# Questions and answers on a minibinder for a lysine methyltransferase

Q: What is the target?

A: It is a SET domain-containing protein-lysine N-methyltransferase, an enzyme of the family that attaches methyl groups to lysines. The structures and outcomes described here are all computed predictions; no assay stands behind them.

Target sequence: MDSSKIQLKKTKKYGLGVFASKPIKKGEVLAEFDGKIYDEDFEDWTTDLQNHTVQCGPERWRDSKGWARYFNHSCEPNCGIRGLYKIVAMRDIKKGEHLTWDYEMTEKSDWWRMRCRCGSPLCRKRIGNFENLPEERRQSYRGFISWWLTHEKKVRK

Q: What does the binding site look like, and what meets it at the start?

A: The site has an acidic loop (E40, D41, E43, D44), a tryptophan pair (W111, W112) with basic neighbors (R113, R115), and a patch around Y14, N51, N72 and Y103. The binder is a 91-residue minibinder. In its starting model, K43 and K68 pair with the acids, I54 and K62 lie against W111, E56 and D59 pair with R113 and R115, and the C-terminal tail reaches N51 and Y103.

Starting binder sequence: MSAEEIVLEFAKKQGFKVEGNIVTNLKTGERLRVFKVKFQPSKKDPDYRVIRFIVESEDGDKWPGVLKVSKDGSSSSVSSSLALDKPPRKR

Here is the predicted structure of the unmutated complex.
Amino acid sequence: MDSSKIQLKKTKKYGLGVFASKPIKKGEVLAEFDGKIYDEDFEDWTTDLQNHTVQCGPERWRDSKGWARYFNHSCEPNCGIRGLYKIVAMRDIKKGEHLTWDYEMTEKSDWWRMRCRCGSPLCRKRIGNFENLPEERRQSYRGFISWWLTHEKKVRK
Amino acid sequence: MSAEEIVLEFAKKQGFKVEGNIVTNLKTGERLRVFKVKFQPSKKDPDYRVIRFIVESEDGDKWPGVLKVSKDGSSSSVSSSLALDKPPRKR
């Protein structure tokens, strides 16, 4: 996608992070998860794959070999998800901003949970399941939540 | 041996102290709970079984672990997804 407006920097809390190197307009695609797709039958998970894949279905994850893998989580993000794989700006973003998305825009899991230390007054402290996202946050994310969460059938195994 | 016993013995071999289903990293003092331990057949390695489990830290982080073992339980291959000393986290 358009990497001319983003740059990697070392952060104190997250290791690497992605930052705006130029102003970014709402709706711009900044990165895409473009790697191999894995499912529940995959047996050779590594720390790298577990840390850098995005959930794209009930039992499906997609890797990223490019910029998307370095976008960190925030409970007050400036980016969201378009479709299944695209990280897009949710608002106009100024040069120098840390580019983040809310991982609960894609993640729905009973077996994974992460502490959040984003520092926002709206921080949920623990993240890992879209079903725990407050209704007000879901409404504010309208149009930026992964397709697989907004089109999932109610009936489940 | 049960799948839980196999995972806990592997943790001992990796230098963890084991007390029931609690494993302690002796370098850091971090205490981890191992639970929901289950066998499944390996679809790719017919002489092996896969053990899946969940690890939980005192701080409330959770992550999955995967260990492949021979069907007789006498040997194992370590997967880097076995994260007793380094939890896999999304950024």
């Amino acid at each position: 996608m358009d990497s001319s407006k983003i740059q990697l920097k070392k952060t104190k809390k997250y290791g690497l992070g992605v930052f705006a190197s130029k102003p970014i307009k709402k709706g711009e695609v900044l990165a895409e998860f473009d790697g191999k797709i894995y499912d529940e039958d995959f047996e050779d998970w590594t720390t790298d794959l577990q840390n850098h894949t995005v959930q794209c279905g009930p039992e499906r994850w997609r890797d990223s070999k490019g910029w998307a893998r370095y976008f960190n989580h925030s409970c007050e993000p400036n980016c969201g998800i378009r479709g299944l794989y695209k990280i897009v700006a949710m608002r106009d973003i100024k040069k120098g901003e840390h580019l983040t998305w809310d991982y609960e825009m894609t993640e729905k899991s009973d077996w994974w949970r992460m502490r959040c230390r984003c520092g926002s007054p709206l921080c949920r402290k623990r993240i890992g399941n879209f079903e725990n996202l407050p209704e007000e946050r879901r409404q504010s994310y309208r149009g930026f939540i992964s397709w697989w969460l907004t089109h999932e059938k109610k009936v489940r195994k | 041996m049960s799948a839980e016993e196999i995972v806990l013995e592997f943790a001992k071999k990796q230098g963890f102290k084991v007390e029931g289903n609690i494993v302690t990293n002796l370098k850091t003092g971090e205490r981890l709970r191992v639970f929901k331990v289950k066998f499944q057949p390996s679809k790719k390695d017919p002489d092996y079984r896969v053990i899946r489990f969940i690890v939980e830290s005192e701080d409330g982080d959770k992550w999955p672990g995967v260990l492949k073992v021979s069907k007789d339980g006498s040997s194992s291959s370590v997967s880097s997804s076995l994260a007793l000393d380094k939890p896999p986290r999304k950024r």

## 1. I54E, K62R and R89K

Q: Tell me if the substitutions I54E, K62R and R89K together compromise binding.

A: Yes, predicted binding is compromised, and the starting design stays the best design so far. On strand 5, E54 still touches the target's W111, as I54 did. On strand 6, R62 keeps W111, R113 and the backbone pairing with R113, but loses K62's hydrogen bond to the backbone of D110 and its contact with W112. In the tail, R89 gives up a backbone hydrogen bond to N51 and contact with M114, while K89 sits near R115 and R117. Like charges there may hurt, though the three substitutions cannot be separated.

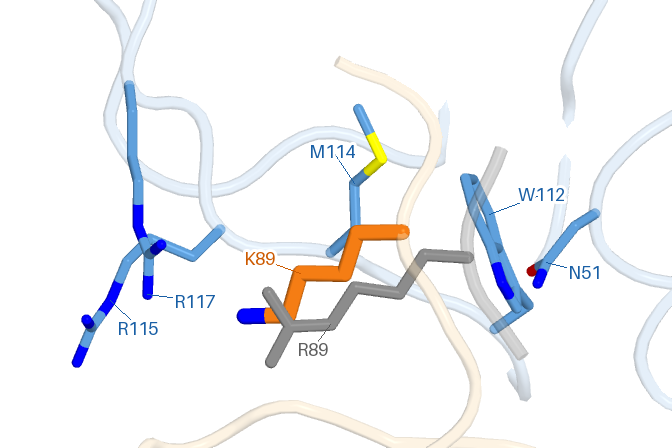
Close-up of R89K near target residues N51, W112, M114, R115 and R117, with the old side chain gray, the new one orange and the target blue. Each close-up shows one of several predicted models, with close polar atoms joined by dashes; only those that persist from model to model count as bonds in the text.

## 2. D61S, K62L and S81K

Q: Does the combination of D61S, K62L and S81K reduce binding to the target?

A: No, it is predicted to increase it, and this variant becomes the best design so far. On strand 6, D61 hydrogen-bonds to the backbone of R115; S61 instead rests against M114. L62 keeps the backbone pairing with R113 and contacts W112 and R113, without K62's bond to D110 or its contact with W111. In a loop, S81 pairs with W45 and touches T46, whereas K81 has no lasting contact yet. Swapping a positive charge beside R113 for a greasy side chain may help, but no single substitution earns the credit.

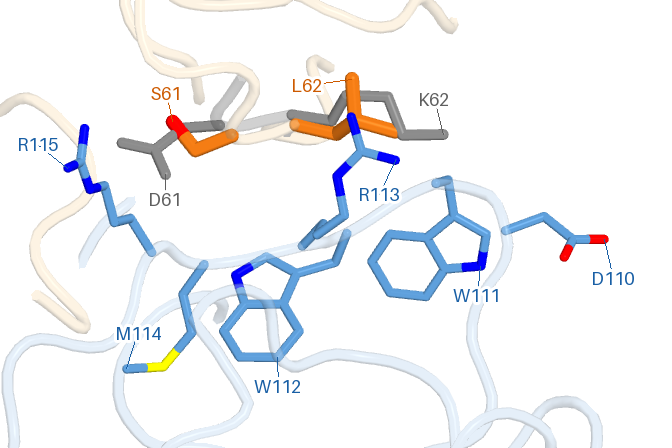
Close-up of K62L and D61S near target residues D110, W111, W112, R113, M114 and R115.

## 3. R91Q

Q: True or false: the R91Q variant binds the target less tightly than the best design so far does.

A: False; predicted binding is roughly equal, so the substitution is not carried forward. R91, the last residue of the tail, lies against Y14 and hydrogen-bonds to its backbone and to N72. Q91 touches M114 instead, and R52 loses a bond to the backbone of E40. The contacts look poorer, yet the prediction barely moves, and they do not explain why.

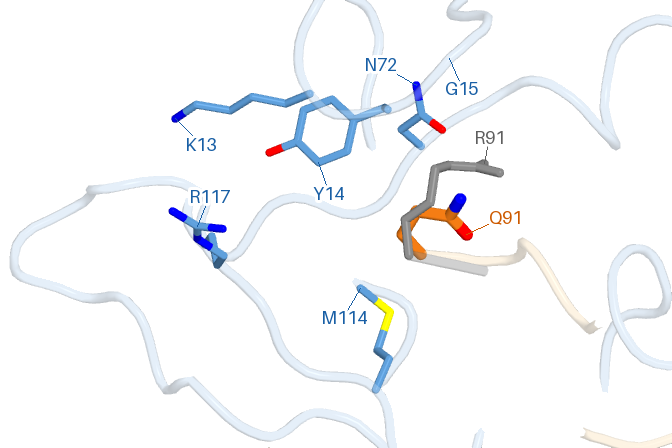
Close-up of R91Q near target residues K13, Y14, G15, N72, M114 and R117.

## 4. R52H, E56D and S80M

Q: Do R52H, E56D and S80M together weaken the interaction between the binder and the target?

A: Yes, the interaction is predicted to weaken, and the best design so far is unchanged. R52, on strand 5, hydrogen-bonds through its side chain to the backbone of E40 and F42; H52 makes no steady contact. D56 grazes R113 much as E56 does, and M80 grazes T47 and Q50 just like S80. Histidine is shorter than arginine and probably cannot replace its reach, although the grouping leaves that uncertain.

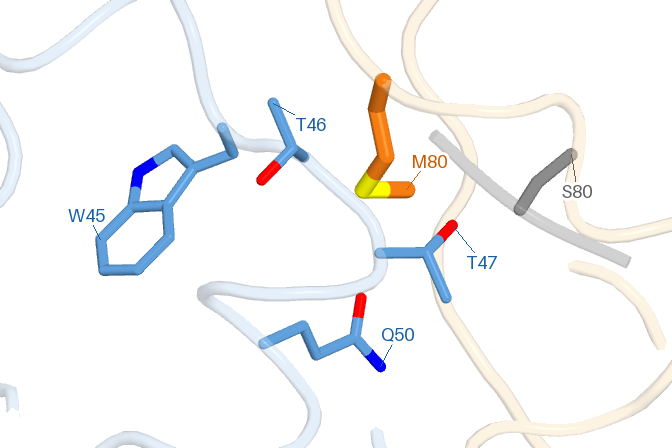
Close-up of S80M near target residues W45, T46, T47 and Q50, with the old binder laid onto the new pose.

## 5. G65V

Q: Should I prioritize G65V when choosing which binders to make?

A: Yes, prioritize it; binding is predicted to rise, and G65V joins the best design so far. Neither G65 nor V65, on strand 6, touches the target. The changes are elsewhere: K81 now forms a salt bridge with D44 and rests against T46, and the binder's D45 no longer sits close to the target's E43, another acid. S61 and P64 lose contacts with M114 and W112. Valine generally suits a strand better than glycine, so the benefit may be indirect.

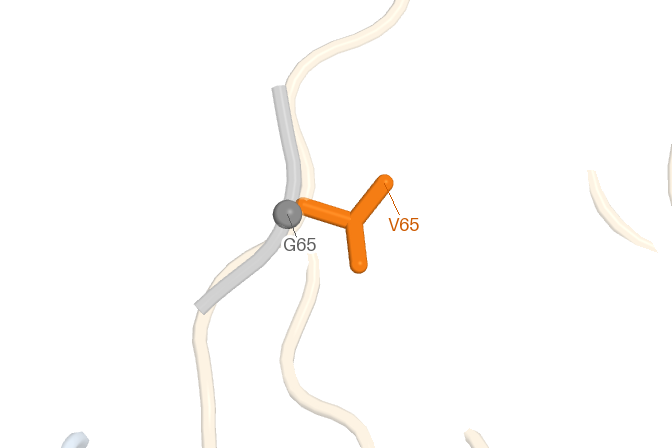
Close-up of G65V, with no target residue close enough to be drawn.

## 6. W63L, K68N and P88T

Q: Tell me if W63L, K68N and P88T together compromise binding.

A: Yes, predicted binding is badly compromised, and the variant is set aside. On strand 6, W63 skims Q50 and W111, while L63 reaches only W111. K68 holds a salt bridge with D44; N68 merely brushes E43. In the tail, P88 lies against W112, but T88 only grazes N51. L62 also loses W111, and K81 loses D44. New contacts from R52 and P64 to the tryptophans do not make up for this. The lost charge at 68 is a likely contributor, since asparagine cannot form a salt bridge, but its share is unknown.

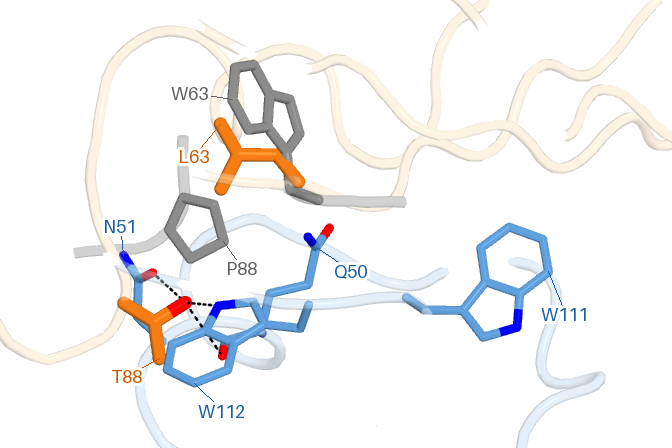
Close-up of P88T and W63L near target residues Q50, N51, W111 and W112.

## 7. L62I, K68R and R91H

Q: Does the combination of L62I, K68R and R91H reduce binding to the target?

A: No, binding is predicted to hold, and the best design so far stays as it was. I62 keeps all of L62's contacts with W111, W112 and R113. R68 still makes a salt bridge, now with E43 rather than D44. At the tail's end, R91 pairs backbone to backbone with H73, while H91 uses its backbone to reach N72. The likely reason is that greasy replaces greasy at 62 and positive replaces positive at 68.

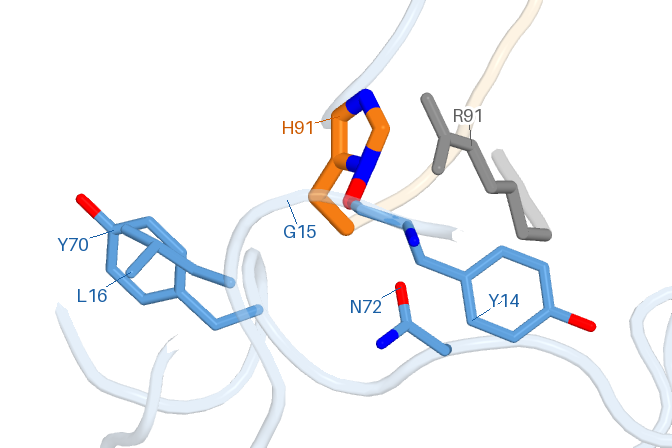
Close-up of R91H near target residues Y14, G15, L16, Y70 and N72, with the old binder laid onto the new pose.

## 8. L62V

Q: True or false: the L62V variant binds the target less tightly than the best design so far does.

A: True; it is predicted to bind far less tightly, and leucine stays. V62 keeps its backbone pairing and side-chain contact with R113 but loses both W111 and W112. R52 picks up W111, yet gives up its bond to the backbone of E40, and K81 loses T46. Valine is smaller than leucine and probably offers the tryptophans too little greasy surface. As a lone substitution, this is a clear sign that position 62 matters.

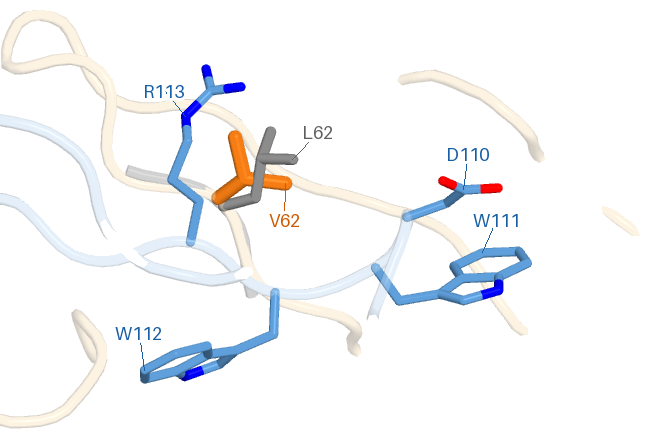
Close-up of L62V near target residues D110, W111, W112 and R113.

## 9. L82M

Q: Does L82M weaken the interaction between the binder and the target?

A: No, the interaction is predicted to be essentially unaffected, so L82 remains in the best design so far. L82 sits in a loop against W45 and T46; M82 keeps both and adds Q50. D59 gains a salt bridge with R117, while K81 loses its contact with D44 and R89 its backbone bond to N51. Both side chains are greasy and similar in size, which fits a level result.

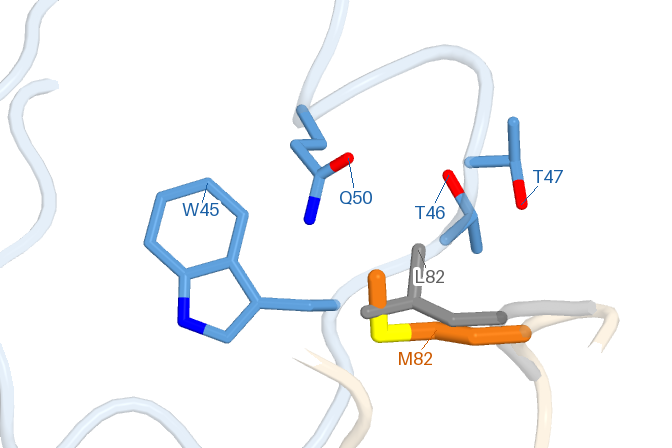
Close-up of L82M near target residues W45, T46, T47 and Q50.

## 10. S75P, L82M and R91Q

Q: Should I prioritize the set S75P, L82M and R91Q when choosing which binders to make?

A: Yes, prioritize it; binding is predicted to rise, and all three substitutions are carried forward. In a loop, neither S75 nor P75 touches the target. M82 again adds Q50 to W45 and T46. Q91 touches Y14, N72 and H73, and its side chain bonds to the backbone of H73. A83 gains a backbone bond to T47. L82M alone is level, as is R91Q in an earlier background, so S75P or the combination may matter; the contacts do not settle which.

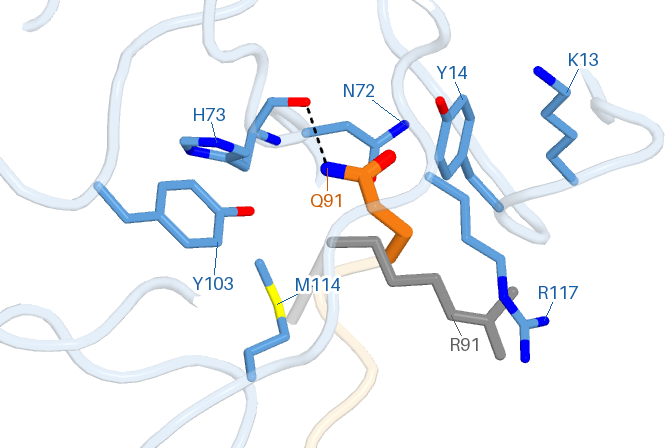
Close-up of R91Q near target residues K13, Y14, N72, H73, Y103, M114 and R117.

## 11. S79T

Q: Tell me if S79T compromises binding.

A: It doesn't; predicted binding is intact, but no better, so S79 stays. This loop position has no steady contact with the target as serine or as threonine. Both are small and polar, which fits the lack of change.

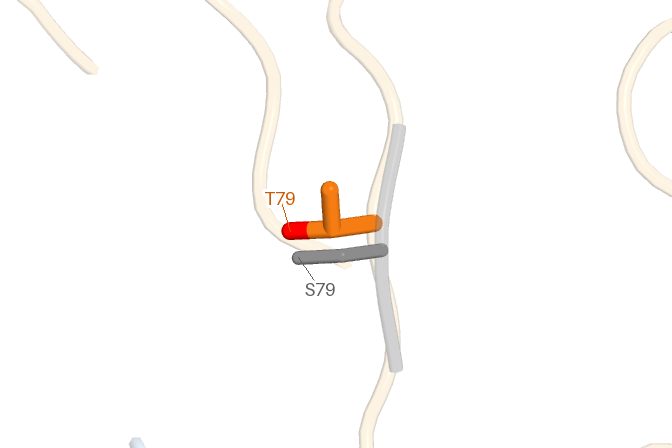
Close-up of S79T, with no target residue close enough to be drawn.

## 12. F10Y, K36S and E58D

Q: Do F10Y, K36S and E58D together reduce binding to the target?

A: No, binding is predicted to hold, and the best design so far is unchanged. F10 is on helix 1, and K36 and E58 are in loops. None of them touches the target steadily before or after substitution, which probably explains the flat result.

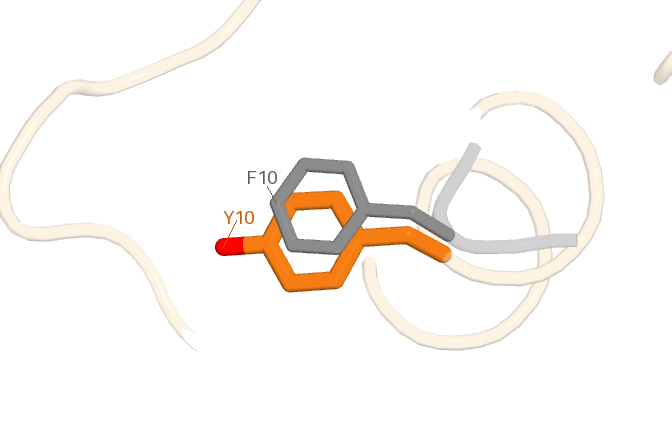
Close-up of F10Y, with no target residue close enough to be drawn.

## 13. S61W, K68N and M82L

Q: True or false: the variant with S61W, K68N and M82L binds the target less tightly than the best design so far does.

A: True; it is predicted to bind far less tightly, and it is dropped. W61 rests against M114 and R115, where S61 only skims them and R113. N68 brushes E43, losing K68's salt bridges with E43 and D44. L82 keeps M82's contacts with W45, T46 and Q50. D59 loses its contact with R115, and P88 trades W112 for Q50. Losing the positive charge at 68 is again a plausible cause, but bulky W61 could contribute too.

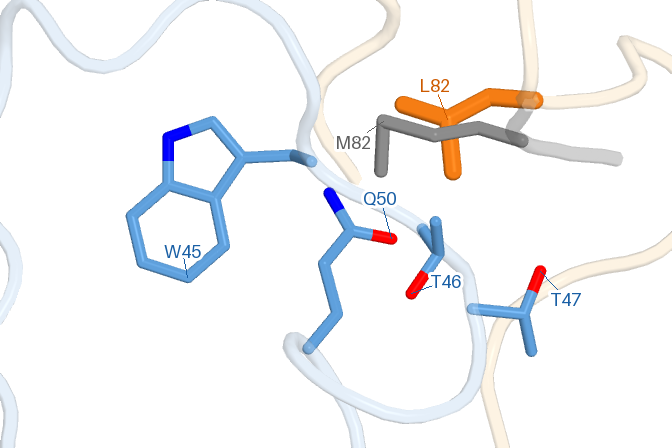
Close-up of M82L near target residues W45, T46, T47 and Q50.

## 14. D59F, K90R and Q91R

Q: Do D59F, K90R and Q91R together weaken the interaction between the binder and the target?

A: No, the interaction is predicted to be essentially unaffected, and the best design so far stands. In its loop, D59 has a salt bridge with R115 and a backbone bond to R126; F59 only rests against R115. In the tail, K90 touches N51 and Y103 and bonds to Y103 through its backbone. R90 keeps Y103 and reaches the backbone of N51 and T53 with its side chain. R91 touches Y103, losing Q91's contacts with Y14, N72 and H73. The new bonds at 90 may offset the losses.

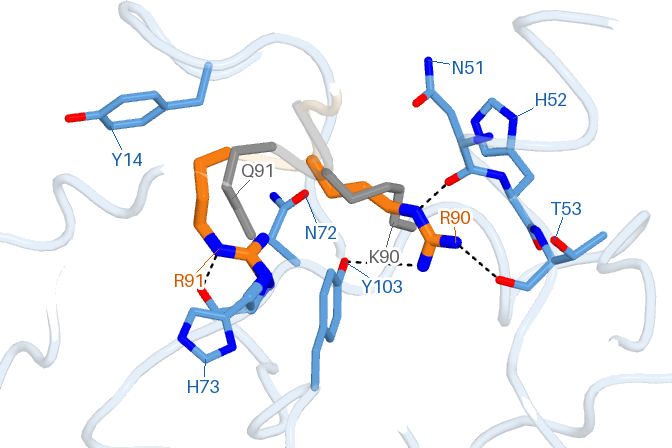
Close-up of Q91R and K90R near target residues Y14, N51, H52, T53, N72, H73 and Y103.

## 15. K43E, P64E and K90S

Q: Should I prioritize the set K43E, P64E and K90S when choosing which binders to make?

A: No, deprioritize it; binding is predicted to fall sharply, and the best design so far is kept. Beforehand, K43 pairs with D41 in a loop, P64 on strand 6 lies against Q50 and W111, and K90 touches N51 and Y103. Afterward, the model cannot place the binder reliably, so no new contacts can be read. An acid at 43 would face the target's own acidic loop, so repulsion is a likely factor, though not an isolated one.

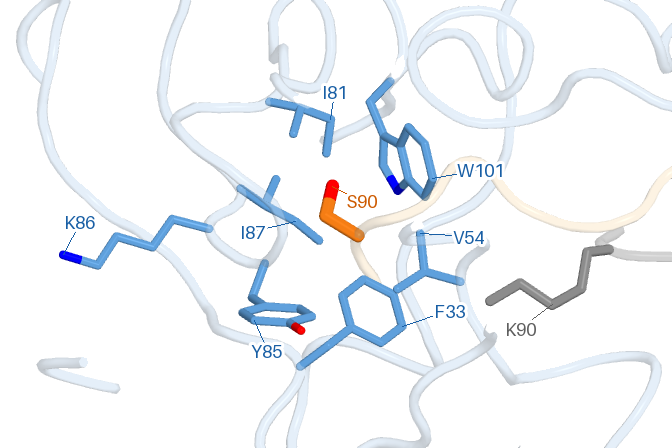
Close-up of K90S with the variant laid onto the earlier design's pose, near target residues F33, V54, I81, Y85, K86, I87 and W101.

## The overall best

Q: Which design comes out on top?

A: It is the variant carrying D61S, K62L, S81K, G65V, S75P, L82M and R91Q, predicted to bind far better than the starting design.

Best binder sequence: MSAEEIVLEFAKKQGFKVEGNIVTNLKTGERLRVFKVKFQPSKKDPDYRVIRFIVESEDGSLWPVVLKVSKDGSPSSVSSKMALDKPPRKQ

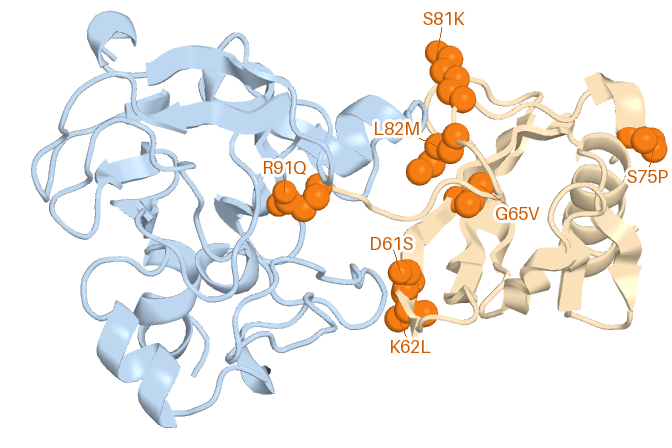
The whole complex, with the target pale blue, the binder pale orange and the side chains that differ from the start shown as orange spheres.

## What this target wants

Q: What do the predictions favor in a binder for this site?

A: They favor a greasy side chain at 62 that covers W111 and W112. Leucine serves well, isoleucine is tolerated in a group, and valine alone is costly. They also favor positive charge toward the acidic loop: K43, K68 and K81 all pair with acids there. Arginine is tolerated at 68, while both groups containing K68N fall sharply. R52, which reaches the loop's backbone, looks worth keeping, as do I54, P64 and P88 beside the tryptophans, though these were changed only in groups.

Other positions are forgiving. Position 82 accepts leucine or methionine, and 91 accepts arginine, glutamine or histidine. D59's salt bridge seems replaceable, at least alongside K90R and Q91R. V65 helps without touching the target, so the binder's own framework deserves attention too.

What to avoid is acid facing the acidic loop, loss of charge at 68, and too small a side chain at 62.